# Design review: a minibinder against a bacterial helix-turn-helix protein

Target sequence: MNYSINDLIISFDEKNNTKENTAAAFRLLRYATGMNRKELSEYLHIPYNTMRDWEQGLRTMPPYVFELIFYKLSKENKFIHKK

Starting binder sequence: GKKSKSPIFEKGIIKLPSGKSITLEALISNKRLFRRFIEKVKEKEKENKNLREEGEAGEEIMEEALEEVVEEALEEEEEQ

Folding the sequences together gives this model.
């Protein structure tokens, strides 16, 4: 129930930090925002191709990047996807 | 019955069509739950390789994985 940002880092330790795992993790974050890839890339100021490669499992997203993205989106109340 | 089609997010809370809920933070902070979610996404993506991974098909994968993992998590809480 009371989870901290440090617990998020633990979820992506070196043994579990694969291209496929970080792809699934990042796709969850974007889905939770309701933004498409272009909108989120502009919001985060991250190049579109970098985000595409993360989502397609072609590039491993560093755990600290996932943590920072989650923190920013959470603090700014962006997890508001309604379908 | 189940009338809603998909999970929704409201201020970081994942609300299932069943009325059950869990926070996004709880899902991704629990190593067991998050790993299980990731595995479900990978499993469903494997089944949909002949379909588009982008757009609607990708959203369905996320929605199904979320529903399954959150339901499993709540069932485990009831057992304790």
């Amino acid at each position: 129930m009371n989870y901290s940002i440090n617990d998020l880092i633990i979820s992506f330790d070196e043994k579990n930090n694969t291209k496929e795992n970080t792809a699934a993790a990042f796709r969850l974050l974007r889905y939770a925002t309701g933004m498409n890839r272009k909108e989120l890339s502009e919001y985060l100021h991250i190049p579109y191709n970098t985000m595409r490669d993360w989502e397609q499992g072609l590039r491993t997203m560093p755990p600290y990047v996932f943590e920072l993205i989650f923190y920013k989106l959470s603090k700014e109340n962006k997890f508001i996807h309604k379908k | 019955g189940k009338k809603s089609k998909s999970p929704i997010f409201e201020k970081g809370i994942i609300k299932l069509p069943s009325g059950k809920s869990i926070t996004l933070e709880a899902l991704i902070s629990n190593k067991r739950l998050f790993r299980r979610f990731i595995e479900k996404v990978k499993e469903k993506e494997k089944e949909n390789k002949n379909l588009r991974e982008e757009g609607e098909a990708g959203e369905e994968i996320m929605e199904e994985a979320l529903e399954e993992v959150v339901e499993e998590a709540l069932e485990e809480e009831e057992e304790q």

All structures and effects described here are model predictions, and none has been tested experimentally.

## Design 1: E10->L

Against the starting sequence, which is the first parent, E10->L is predicted to be far worse. In the parent, E10 sits on the binder's first strand and rests against target K82. With leucine there, the binder cannot be placed reliably on the target. A plausible reading is that an acidic side chain suits the neighboring lysine better than a hydrophobic one does. The edit is dropped.

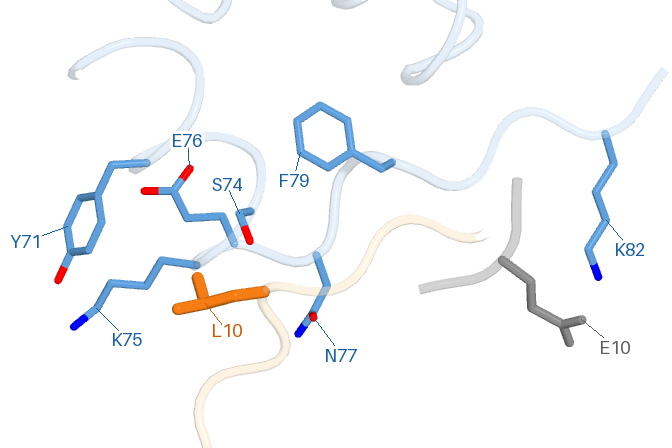
E10->L is laid onto the parent's pose, with the old side chain gray, the new one orange and target residues, including F79 and K82, blue. Here and below, any dashes link polar atoms that lie close in one sampled model; the discussion ignores those that don't recur across predictions.

## Design 2: I22->M

According to the structural model, I22->M increases binding to the target. Position 22 lies on the binder's third strand, where neither isoleucine nor methionine keeps a steady contact with the target. Elsewhere, binder F34 gains a contact with target F66. The effect therefore looks indirect, perhaps because the flexible methionine lets the binder's own packing adjust. This design becomes the parent.

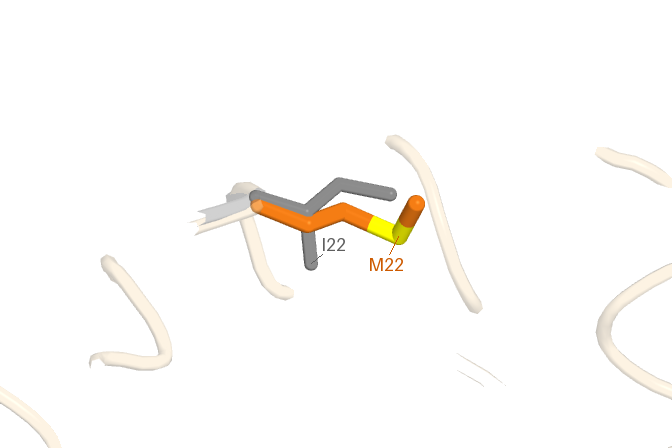
I22->M is shown with no target residue close enough to draw.

## Design 3: V41->E

The modeled complex suggests that V41->E greatly loosens binding relative to the parent. V41, on the binder's second helix, lies against target A24, whereas the glutamate forms a salt bridge with target R27 and the pose shifts. Binder I28 picks up target I5 and binder E59 pairs with target R30, but binder E45 loses its bridge to target R27 and binder F34 leaves target F66. The new charge appears to compete for an arginine that already has a partner, at the cost of a small hydrophobic fit. The parent stands.

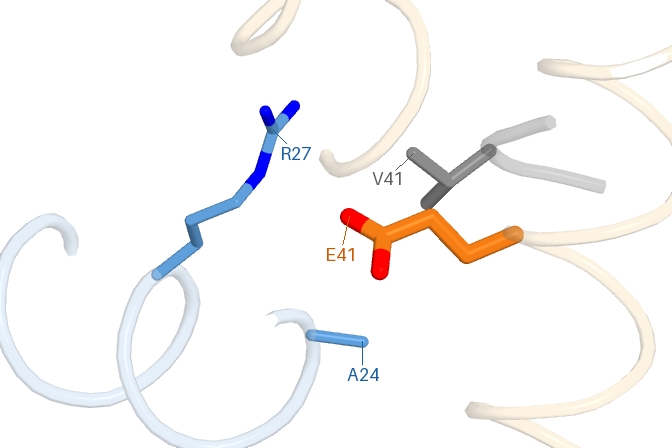
V41->E is shown beside target A24 and R27.

## Design 4: F9->T and I61->V

F9->T with I61->V is flagged for a large predicted loss of affinity. On the binder's first strand, F9 nestles among target Y31, A32, I80 and H81, and its backbone hydrogen-bonds to that of H81. Binder I61, on the third helix, only grazes target R27. The edited binder has no dependable pose. Losing the aromatic ring is the likelier cause, although this pair cannot separate the edits. Neither is kept.

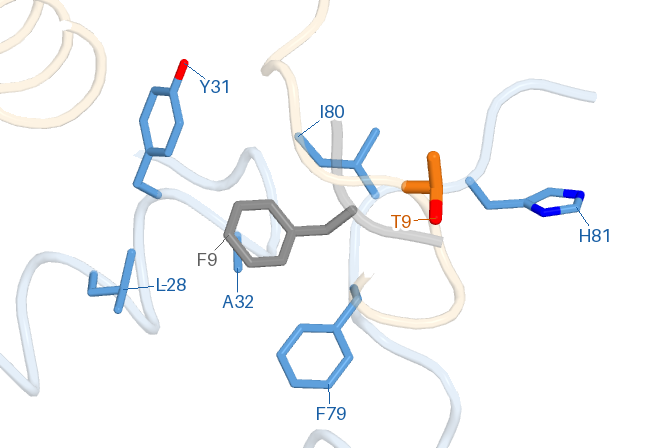
F9->T is shown among target L28, Y31, A32, F79, I80 and H81.

## Design 5: E45->Q

Compared with the parent, E45->Q is computed to be about equivalent. E45, on the binder's second helix, forms a salt bridge with target R27, and glutamine replaces this with a hydrogen bond to the same residue. A neutral polar partner seems to serve the arginine about as well as a charged one. The parent keeps E45.

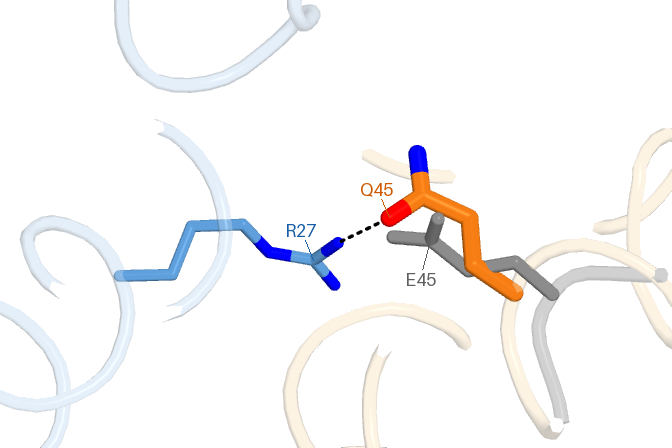
E45->Q is shown next to target R27.

## Design 6: E25->K

The structural model indicates that E25->K increases binding. In the parent, E25 on the binder's first helix only brushes target Y3 and F70. The lysine settles against F70, probably because its longer hydrocarbon stem covers an aromatic ring better while leaving the charge exposed to water. The edit joins I22->M in the new parent.

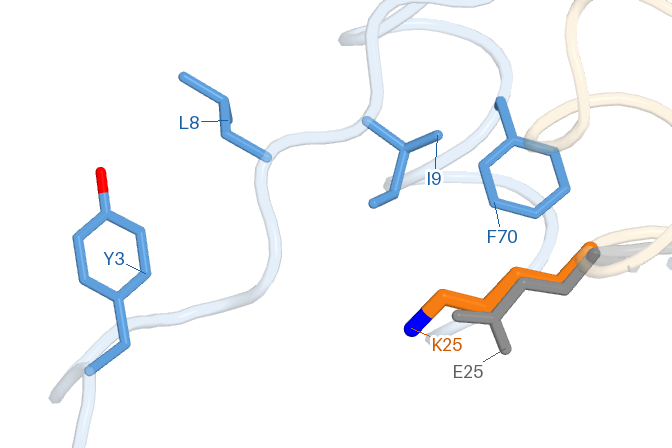
E25->K is shown with target Y3, L8, I9 and F70.

## Design 7: V41->E on the K25 parent

Modeling suggests that V41->E makes binding much looser than in the updated parent. The edit again removes the valine that meets target A24, and this time no trustworthy arrangement of the complex emerges. The same outcome on two backgrounds supports the inference that a carboxylate is poorly suited to the nonpolar spot over this alanine. V41 stays.

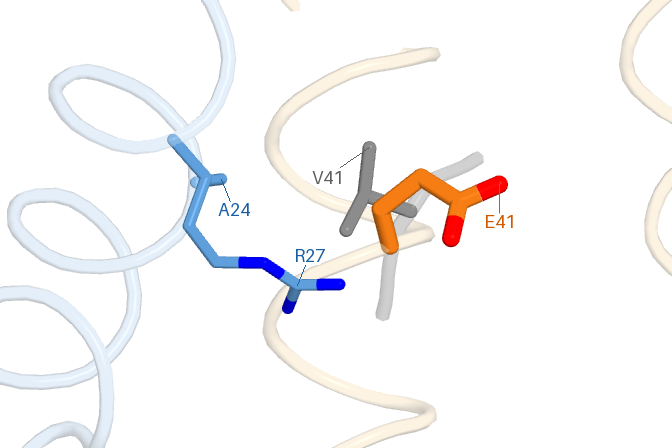
V41->E is laid onto the parent's pose near target A24 and R27.

## Design 8: P7->V and E10->D

P7->V with E10->D is flagged for a predicted affinity gain. Binder position 7, in a loop, skims target Y31 as either proline or valine. On the first strand, aspartate keeps contact with target K82, though without the salt bridge that E10 makes in this parent. Elsewhere, binder K11 gains target I80 and binder I28 gains target L28, while binder M62 loses target L28.

Removing the proline's backbone constraint or shortening the acid may let the strand seat differently, but neither edit can be credited alone. Both pass into the new parent.

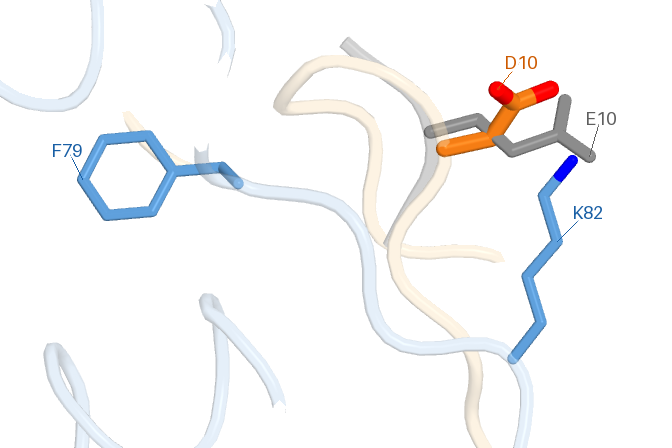
E10->D is shown beside target F79 and K82.

## Design 9: E59->I and M62->K

Set against the parent, E59->I with M62->K comes out far worse in prediction. Both positions are on the binder's third helix, where E59 contacts target Y31 and M62 lies across target R27 and Y31. The variant cannot be positioned with confidence. Lysine would bring a positive charge close to the arginine, and isoleucine removes a nearby acid, so either edit or both could be responsible. Both are dropped.

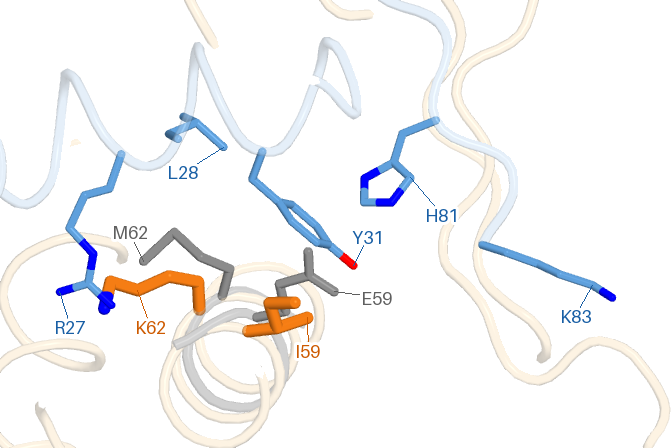
M62->K and E59->I are laid onto the parent's pose with target R27, L28, Y31, H81 and K83.

## Design 10: F9->T and F34->V

According to the model, F9->T with F34->V sharply decreases binding. Binder F9 occupies the site around target Y31 and H81, while F34, on the binder's second helix, contacts target S11, F12, A25 and F66. With both rings replaced by short branched side chains, the binding mode becomes uncertain. Lost packing at two separate patches is a reasonable explanation, though each edit's share is unresolved here. The parent is unchanged.

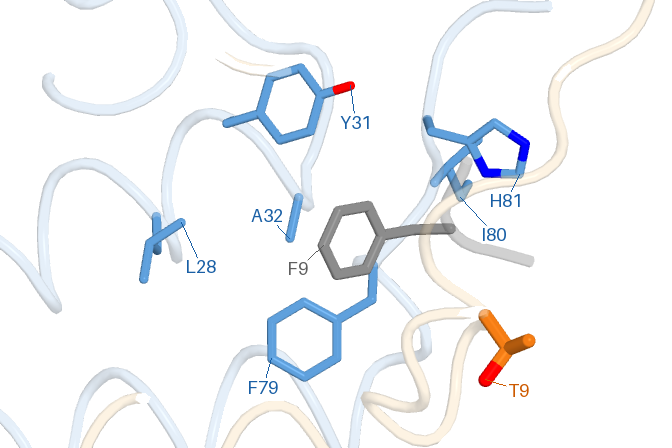
F9->T is shown with target L28, Y31, A32 and F79 through H81.

## Design 11: S29->K

The modeled complex suggests that S29->K loosens binding versus the parent. S29, on the binder's first helix, lightly touches target D7 and L8. The lysine instead reaches target F70, and binder K11 loses its contact with target I80. Because binder K25 already lies on F70 in the parent, another lysine may add crowding or repulsion, although the contacts do not settle this. S29 is retained.

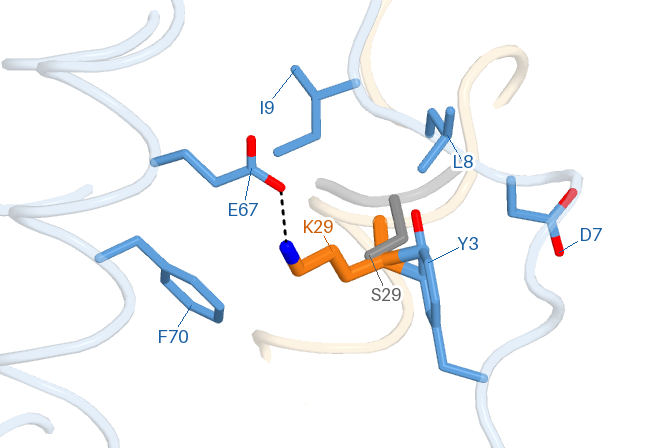
S29->K is shown with target residues including D7, L8, E67 and F70.

## Design 12: V41->W and E54->Q

The flag on V41->W with E54->Q is a predicted loss of affinity. Tryptophan keeps the contact with target A24 and extends to target R27, and binder M62 regains target L28. However, binder I38 loses target N21 and A24, and binder F34 loses target F66. In a binder loop, glutamine gives up E54's salt bridge to target R37 and finds no steady partner.

The bulky ring may prop the second helix away from the target, but the missing salt bridge could also contribute. Neither edit is carried forward.

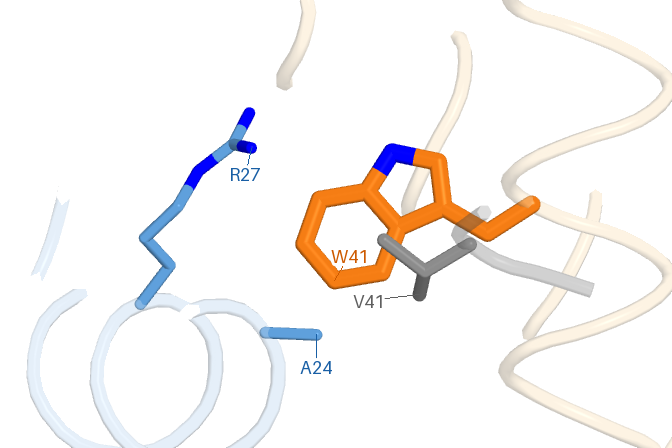
V41->W is shown against target A24 and R27.

## Design 13: G12->L

Relative to the parent, G12->L is predicted to be far worse. G12 sits in the loop after the binder's first strand and makes a backbone hydrogen bond with the backbone of target F79. The leucine variant has no well-defined placement. Glycine probably permits a turn or a close approach that a bulky side chain obstructs. The parent keeps G12.

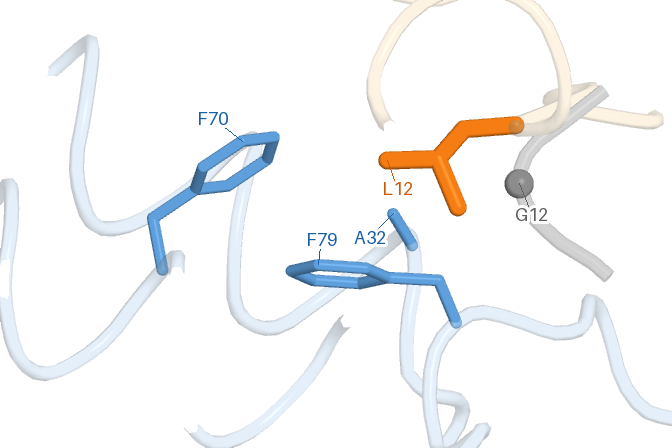
G12->L is shown near target A32, F70 and F79.

## Design 14: F9->T

In the structural model, F9->T alone greatly decreases binding. Threonine gives up the ring's contacts with target Y31, A32, I80 and H81, and only grazes target F79. Binder I8 leaves target K82 to take over Y31, A32 and the backbone bond to H81, while binder K11 loses its backbone bond to target F79 and its contact with I80.

The strand appears to slip by a residue to refill the site, with isoleucine a poor substitute for phenylalanine. This edit is damaging enough to account for designs 4 and 10, which leaves the effect of I61->V unknown. F9 stays.

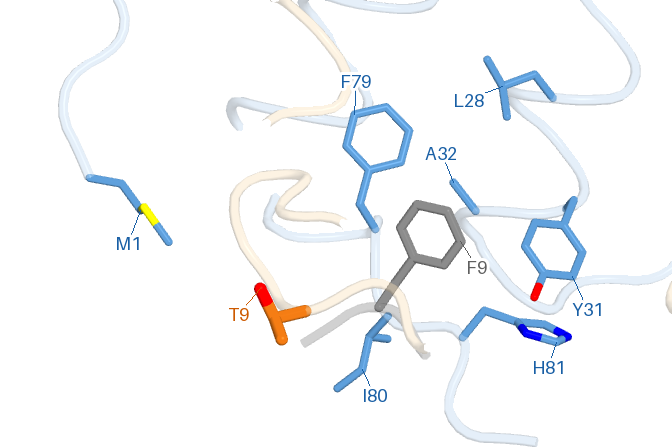
F9->T is shown with target residues including Y31, A32, F79, I80 and H81.

## Design 15: F37->I and G58->R

Modeling suggests that F37->I with G58->R binds much more loosely than the parent. F37, on the binder's second helix, rests on target L28, and G58, on its third, just reaches target R27. No reliable complex is obtained for the pair. Isoleucine may cover the leucine less well, and the new arginine may crowd or repel R27, but the two effects cannot be told apart. Both edits are dropped.

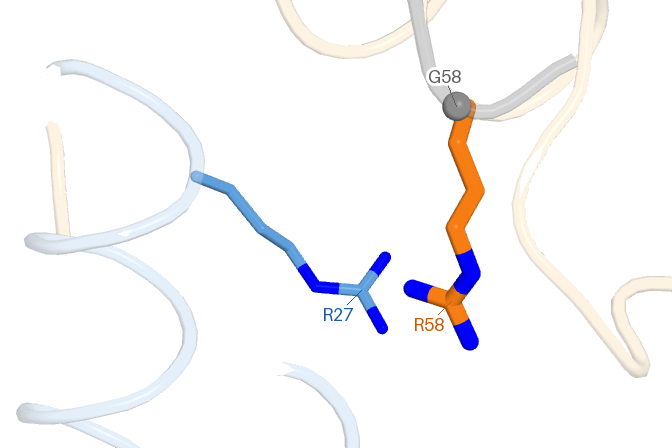
G58->R is shown beside target R27.

## Design 16: R35->H

R35->H is flagged as making little difference to predicted affinity. R35, on the binder's second helix, has only glancing contact with target D13 and N16, and histidine has no steady partner. Binder I28 also loses target L28, and binder E54 loses its salt bridge to target R37. Position 35 thus seems peripheral, and the tolerated loss of that bridge points tentatively to tryptophan as the problem in design 12. The parent stands.

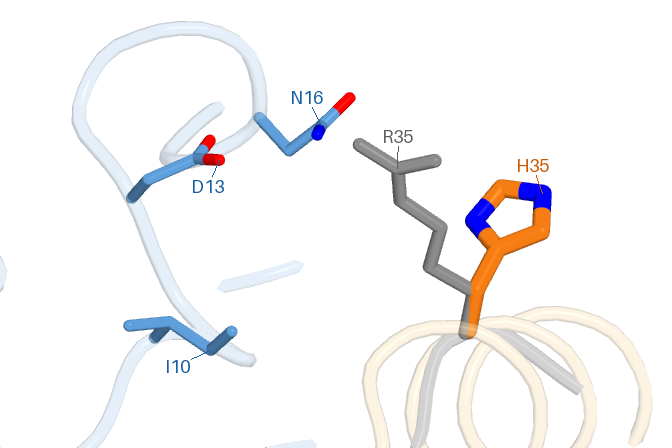
R35->H is shown with target I10, D13 and N16.

## Design 17: F34->V

Against the parent, F34->V alone is computed to be far worse. Binder F34 spans target S11, F12, A25 and F66, whereas valine holds none of them steadily. The losses spread: binder I28 leaves target L28, binder V41 leaves target A24, and binder K42 loses its hydrogen bond to target N21. The ring appears both to fill this patch and to seat the second helix. The edit is dropped.

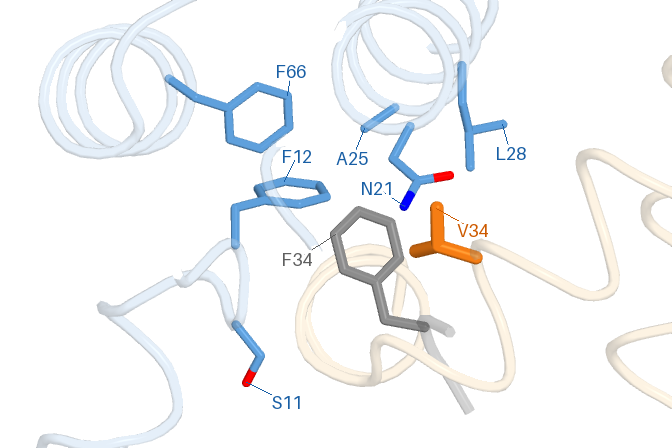
F34->V is shown among target S11, F12, N21, A25, L28 and F66.

## Final design: P7->V, E10->D, I22->M and E25->K

Design 8 is the best overall. It is predicted to bind far better than the starting design, and its interface is modeled with confidence.

Final binder sequence: GKKSKSVIFDKGIIKLPSGKSMTLKALISNKRLFRRFIEKVKEKEKENKNLREEGEAGEEIMEEALEEVVEEALEEEEEQ

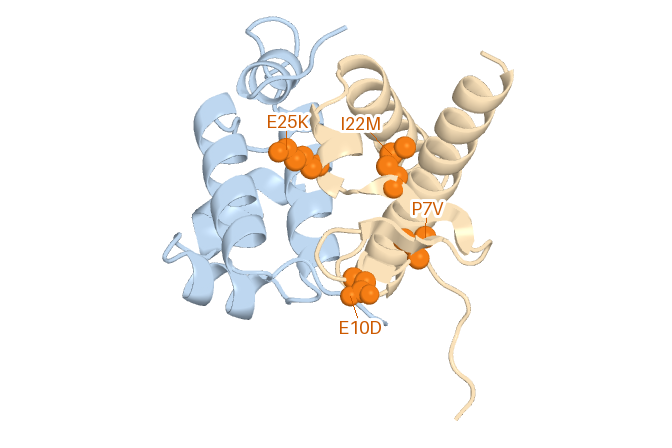
The whole final complex shows the target in pale blue and the binder in pale orange, with side chains that differ from the start as orange spheres.

## What this target wants from a binder

The predictions favor two aromatic anchors: binder F9 against target Y31, A32, I80 and H81, and binder F34 against target S11, F12, A25 and F66. A short branched replacement at either position causes a large predicted loss. Binder F9, K11 and G12 also make backbone hydrogen bonds along target F79 to H81, with glycine strongly favored over leucine at position 12. At binder position 10, beside target K82, either acid is compatible and leucine is disfavored.

Hydrophobic contacts surround the anchors. Binder L24, I28, F37 and L66 gather around target L28, and the binder's third helix covers target Y31 through E59, M62, E63 and L66, although none of these positions is edited alone. Over target A24, the predictions favor the small nonpolar V41, strongly disfavor glutamate and cast doubt on tryptophan.

Near target R27, glutamate and glutamine serve about equally at binder position 45. Positive charges at binder 58 or 62 look risky, on the evidence of paired edits only. Lysine against target F70 is favored from binder position 25 but disfavored from 29, so a new contact alone does not make a better design. Overall, the predictions favor preserving the anchors and backbone pairing while making modest edits around them, such as I22->M, E25->K and the combination of P7->V with E10->D.